The site on this bacterial phosphoesterase poses a mixed chemical problem. Its strands offer backbone groups for hydrogen bonding, while its side chains interleave greasy patches with charged and polar ones. A binder has to cover the former without leaving the latter short of partners.

Target: MWSSAAKTMKIAIIADTHDNLANLDRFFEAIAKREIEGLLHCGDVANIETLTYLTEHFSGEIKLACGNAEINREEFFDLAKQVKNLTVFDELGEWEIDGHRLAFIHKPDQTGELAETGRYDFIFHGHTHQPWIKQIGSVLIANPGALTGGTVAPTYTLFDSVTGRLELVRL

Starting design, a 67-residue minibinder: MRVILPLRDGDELEAVFFVDDDGRLYVYDFKTERLTQLPSSVDVDNYPEFRGPTLEMTREEVLEAVR

The two are predicted to dock like this:
């Protein structure tokens, strides 16, 4: 009955988990105290077992844009048919939250062009494993970093639809 | 100046990134207590030493801005 056009929520934005279940567990523990209602994954999960694990340990809405590591894409789409709170995008994902128009895509190659369309307020990506930002007019392009970590500390991003603000958090 | 992204290490605030009305980026670093202008894109976890203008902003003004 109620329109969902202006839906308030807090979400976490992650990328490049690369099957690191230990860091996924640390991430779930970290966000448990923050009342996160949605999860946006910018790709490189990587295998279907890891995505299944994610759906079993997070009850909020999950949206995934596939990256380079999602090799057998059909199994990801098949899982989305079975899991009510999971949406899988082949390449470009979109999510509108409380009037904020979010785009997410694994590789950064097209983020500049996406910013120029005027369709989005935020554009998220992964792939480079580096948390970074670029402001183009009113559009913010951001990488949440790689949840798996490596030479750079593992990180994730929070988005609060009420304030329209991001926050980068080291795990 | 508008807050664009606080950087936290766990619960601890390490830096805050700002943007001005012209779209220029800045960082306040809690270690140095300085607000420094940045290039138009930046690695948020390893922002470069950059020769931009240094602006004055107190620690308390930054904390108020992120509240």
């Amino acid at each position: 009955m109620w329109s969902s056009a202006a839906k308030t929520m807090k979400i976490a934005i992650i990328a490049d988990t690369h099957d690191n279940l230990a860091n996924l567990d640390r991430f779930f523990e970290a966000i448990a105290k923050r009342e996160i209602e949605g999860l946006l994954h910018c790709g490189d999960v990587a295998n279907i077992e890891t995505l299944t694990y994610l759906t079993e340990h997070f009850s909020g809405e999950i949206k995934l844009a596939c990256g380079n590591a999602e090799i057998n894409r059909e199994e990801f789409f098949d899982l989305a048919k079975q899991v009510k709170n999971l949406t899988v995008f082949d390449e470009l994902g979109e999510w509108e939250i409380d009037g904020h128009r979010l785009a997410f895509i694994h590789k950064p190659d097209q983020t500049g062009e996406l910013a120029e369309t005027g369709r989005y307020d935020f554009i998220f990506h992964g792939h480079t494993h580096q948390p970074w930002i670029k402001q183009i007019g009113s559009v913010l392009i951001a990488n949440p970093g790689a949840l798996t970590g490596g030479t750079v500390a593992p990180t994730y991003t929070l988005f609060d639809s009420v304030t329209g603000r991001l926050e980068l958090v080291r795990l | 100046m508008r807050v664009i992204l606080p950087l936290r290490d766990g619960d601890e605030l390490e830096a805050v990134f700002f943007v001005d009305d012209d779209g220029r980026l800045y960082v306040y670093d809690f270690k140095t207590e300085r607000l420094t202008q940045l290039p138009s894109s930046v690695d948020v976890d390893n922002y470069p030493e950059f020769r931009g203008p240094t602006l004055e902003m107190t620690r308390e003004e930054v904390l108020e801005a992120v509240r």

Every structure and outcome here is a computed prediction, and none is a measurement. The binder begins with its first strand along the target's Arg165 to Arg170 and its fifth beside the target's Pro131 to Lys134. Each round is compared with the working design, the best so far.

## Round 1: L25V

L25V comes out level with the starting design in the prediction. Leu25, in the binder's third strand, only grazes target Ile133 and Gln135, and the shorter valine still reaches Gln135. Little contact is at stake, and leucine stays.

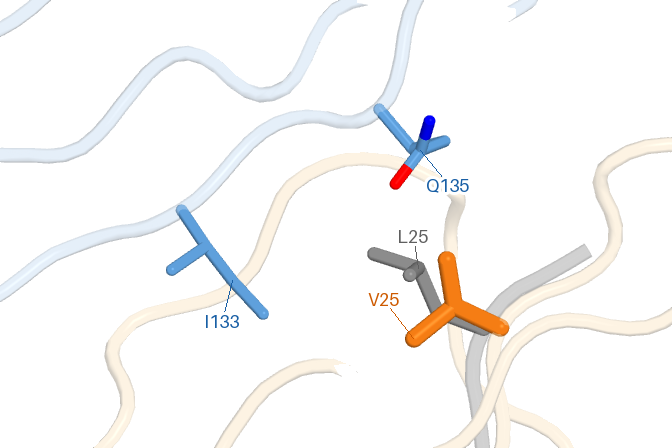
L25V near target Ile133 and Gln135, with the old side chain gray, the new one orange and target residues blue. Only one of the repeated predictions is pictured each time, with dashes for its possible hydrogen bonds; the description keeps to bonds found in a majority of the models.

## Round 2: D43S

D43S falls far behind, with no reliable placement predicted for the binder. Asp43, in the fifth strand, has only glancing contact with target Gln130, Pro131 and Trp132. That hardly explains so large a loss, though serine may be too short to support the local geometry.

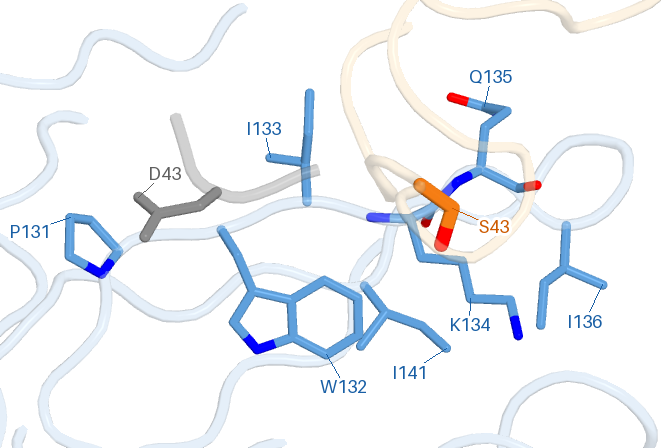
D43S laid onto the earlier design's pose, near target Pro131, Trp132 and Ile133.

## Round 3: I4Y

With I4Y, the design lands far behind and the prediction cannot settle on a complex. Ile4, in the first strand, sits at the fringe of target Ile133, Gln135, Leu140 and Leu166. This mostly greasy spot may lack room for a rigid ring with a polar tip.

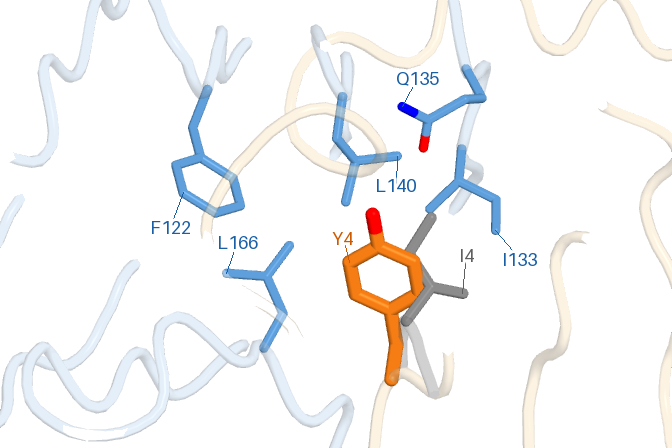
I4Y laid onto the earlier design's pose, near target Ile133, Leu140 and Leu166.

## Round 4: D45L

D45L comes out ahead in the prediction and joins the working design. Asp45, in a binder loop, rests on target Pro131 and forms a salt bridge with Arg170. Leucine gives up the bridge but keeps the proline contact, which plausibly suits a nonpolar side chain better.

The wider interface shifts too. Binder Glu14 settles against target Arg170, while Leu25 and the Ser40 backbone engage target Gln135. Binder Asp9 and Gly10 lose their bonds to Arg170, and Asp11 loses its bridge to target Arg34.

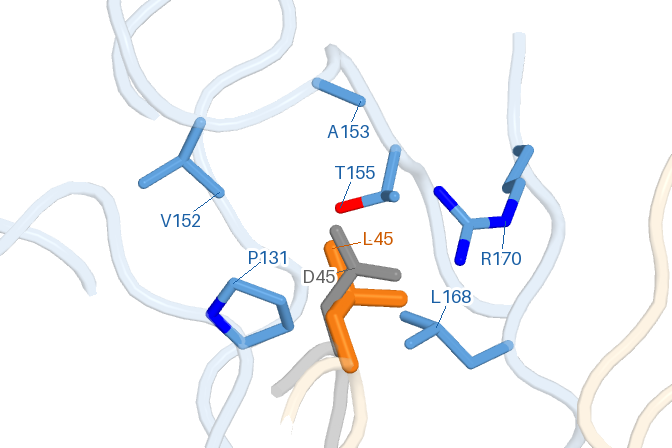
D45L with target Pro131, Leu168 and Arg170.

## Round 5: L45Y

L45Y finishes far behind in the prediction. Tyrosine keeps target Pro131 and reaches on to Thr155, Leu168 and Arg170, and binder Asp9 regains its salt bridge. However, the close contacts of binder Glu14 with Arg170 and Leu25 with Gln135 disappear. The ring may gain its reach by unseating the rest of the binder.

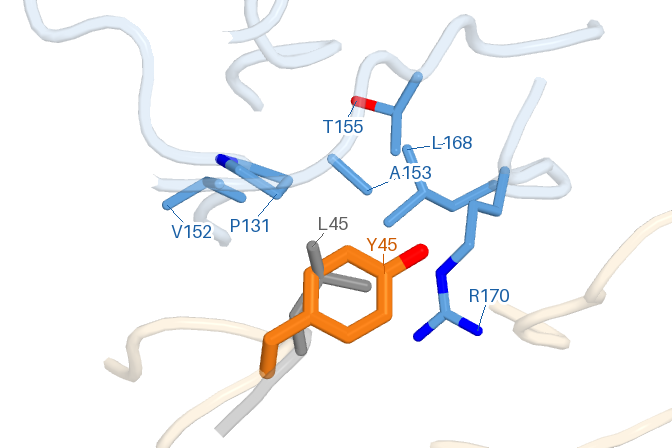
L45Y with target Pro131, Thr155, Leu168 and Arg170.

## Round 6: L25A

The prediction puts L25A behind. Binder Leu25 now leans on target Gln135, whereas alanine makes no lasting contact. Binder Val3, Ile4 and Val19 also lose contacts, although Leu5 and Asp11 gain some. Since valine was tolerated earlier, this position seems to need a minimum of nonpolar bulk.

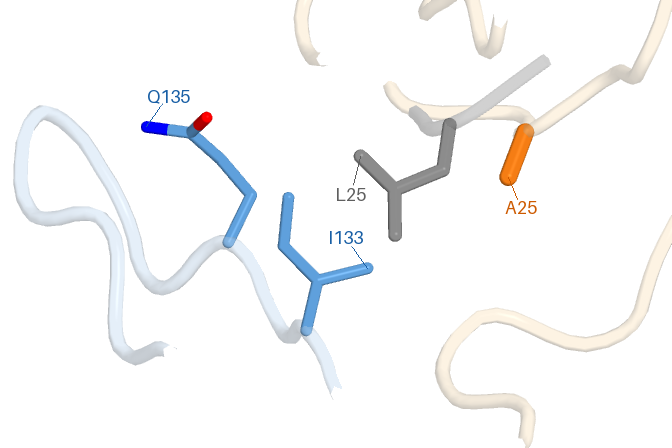
L25A near target Ile133 and Gln135.

## Round 7: F17M

F17M also comes out behind. Both side chains touch target Ile133 from the binder's second strand, but with methionine, binder Ile4 slips off target Leu140 and Asp43 lies less snugly against Gln130. The flat, rigid ring may brace the interface better than a flexible chain.

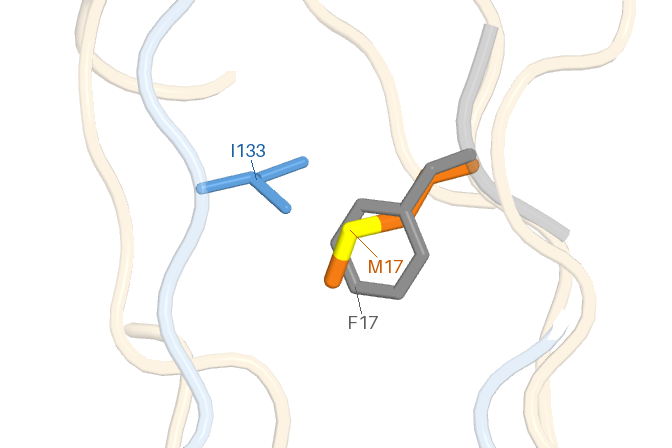
F17M beside target Ile133.

## Round 8: D11I

D11I drops far behind, and no dependable binding arrangement is predicted. Asp11, in a binder loop, only skims target Arg34, so lost contact is a weak explanation. Aspartate often suits tight turns, and a branched, greasy isoleucine may upset this one.

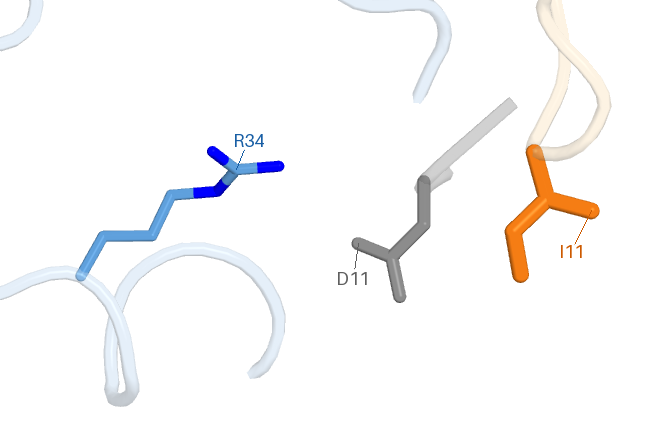
D11I laid onto the earlier design's pose, near target Arg34.

## Round 9: V66W

V66W leaves the design far behind, without a trustworthy predicted complex. Val66, near the end of the binder's helix, hydrogen bonds to target Arg165 through its backbone. Tryptophan could in principle do the same, so its bulk is the likelier problem.

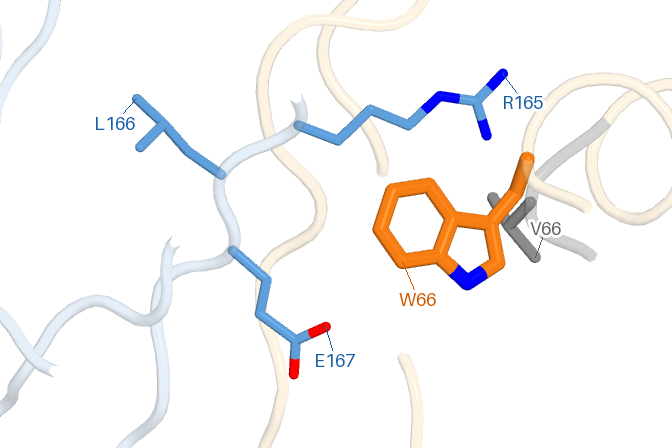
V66W near target Arg165, Leu166 and Glu167.

## Round 10: A65Y

Next door, A65Y comes out behind in the prediction. The backbone hydrogen bond to target Arg165 survives, and the tyrosine ring finds no new partner on the target. The contacts do not account for the setback.

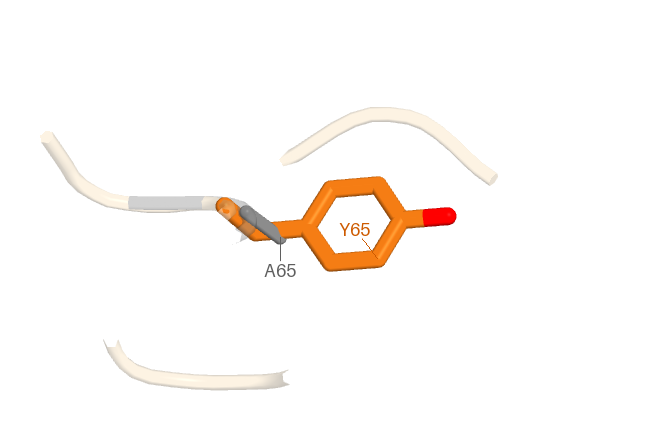
A65Y, with no target residue close enough to be drawn.

## Round 11: S40Q

S40Q roughly ties with the working design and is not kept. Ser40, in a binder loop, pairs backbone to backbone with target Gln135. Glutamine preserves this and adds a side-chain hydrogen bond to the same backbone. Such a bond may gain little when it merely replaces one to water.

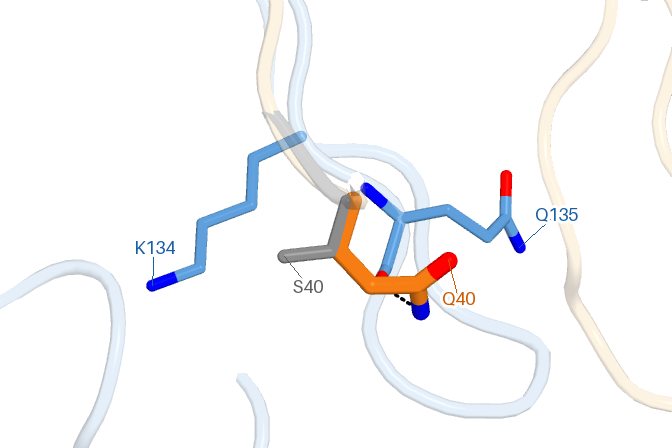
S40Q beside target Lys134 and Gln135.

## Round 12: P6L

P6L comes out far ahead in the prediction and is carried forward alongside D45L. Pro6, in the binder's first strand, lies against target Glu167 and makes a backbone hydrogen bond with Leu168. Leucine keeps both and adds a backbone bond with target Leu166.

Proline has no amide hydrogen to donate, so the likely benefit is filling a gap in the strand pairing. The gain comes even though binder Leu5 loses contact with Glu167 and Leu168, and Glu14 sits less closely against Arg170.

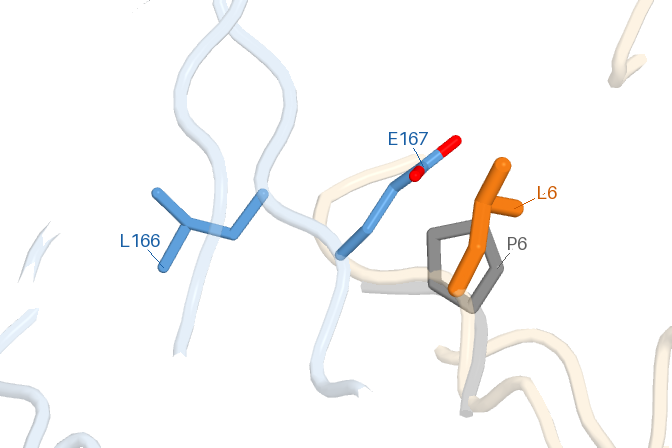
P6L beside target Leu166 and Glu167.

## Round 13: S40D

S40D comes out about even, so serine stays. Aspartate retains the backbone bond with target Gln135 and forms no salt bridge with nearby Lys134. Serine, glutamine and aspartate all fare alike, suggesting that this binder position works through its main chain.

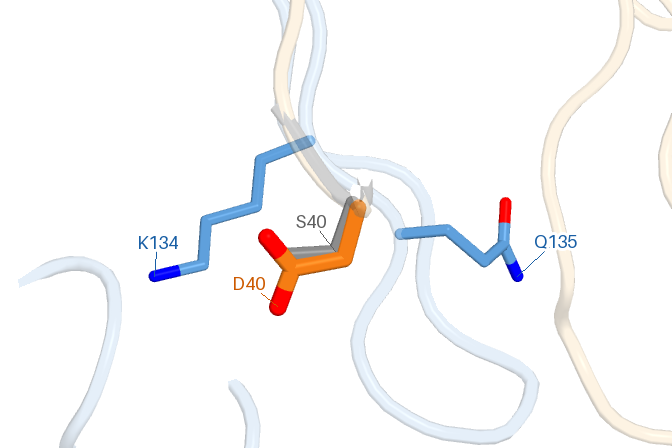
S40D beside target Lys134 and Gln135.

## Round 14: D9Q

The prediction places D9Q level with the working design. Asp9, at the end of the first strand, only brushes target Arg170. Glutamine hydrogen bonds to that arginine, and binder Leu45 also comes into contact with it. Losing the favorable charge may offset these gains, and the replacement is dropped.

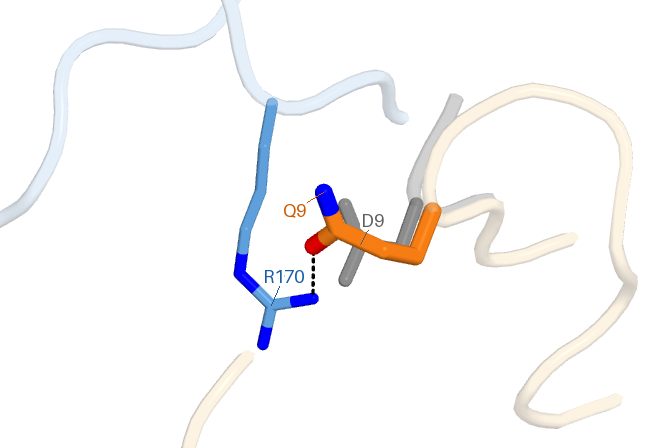
D9Q beside target Arg170.

## Round 15: D43N

D43N moves ahead in the prediction and enters the working design. By now binder Asp43 both hydrogen bonds to and rests against target Gln130. Asparagine keeps the bond but leans on Trp132 instead. Binder Ser41 trades its packing against Trp132 for a hydrogen bond, and Leu5 takes over contact with target Leu168 from Leu45.

A neutral amide is probably easier than a charge to shelter beside tryptophan. It also preserves aspartate's shape and reach, which serine did not.

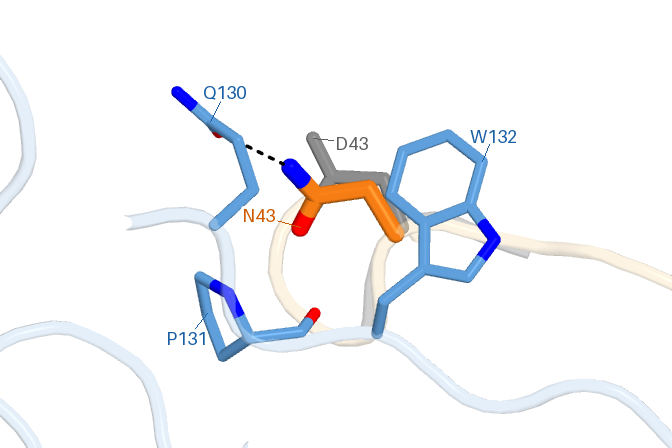
D43N with target Gln130, Pro131 and Trp132.

## Round 16: G23Y

G23Y comes out neither ahead nor behind, and glycine stays. Gly23, in the binder's third strand, is just within reach of target Gln135, while tyrosine lies across Gly137 and Ser138. These small residues may offer the ring too little nonpolar surface to matter.

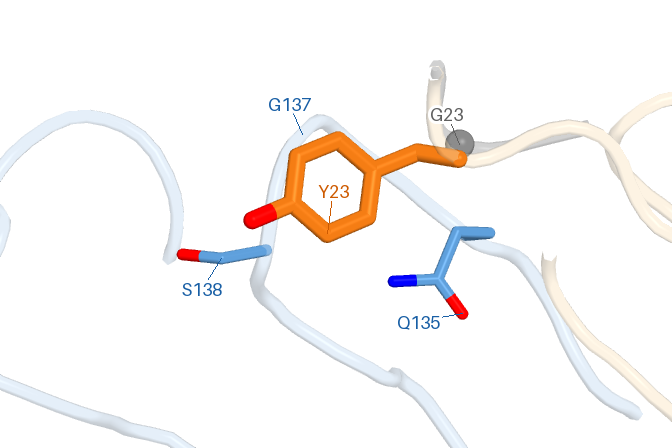
G23Y near target Gln135, Gly137 and Ser138.

## What the predictions favor

The best design carries P6L/D43N/D45L and comes out far ahead of the start, with a confidently predicted interface.

Final design: MRVILLLRDGDELEAVFFVDDDGRLYVYDFKTERLTQLPSSVNVLNYPEFRGPTLEMTREEVLEAVR

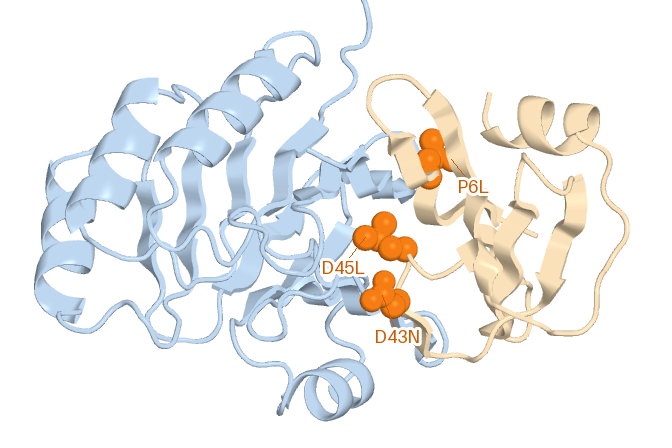
The final complex, with the target pale blue, the binder pale orange and the side chains that differ from the start as orange spheres.

Above all, the predictions favor continuous backbone pairing. Binder positions 4, 6 and 8 bond to target Leu166, Leu168 and Arg170, and position 6 does better with leucine, which can donate a backbone hydrogen bond, than with proline. Binder positions 40, 42 and 44 pair with target Gln135, Ile133 and Pro131.

Nonpolar side chains cover the surface between these strands. The predictions favor isoleucine at binder position 4 against target Leu140, phenylalanine at 17 against Ile133, leucine or valine at 25 near Gln135, and leucine at 45 against Pro131. Position 43 does best with a neutral amide beside target Gln130 and Trp132. Binder Arg8 and Glu14 form salt bridges with target Glu167 and Arg170, though neither was varied.

The predictions disfavor large aromatics at binder positions 4, 45, 65 and 66, trimming 25 to alanine or 43 to serine, methionine at 17 and isoleucine at 11. Extra peripheral contacts at 9, 23 and 40 bring no clear gain in predicted binding.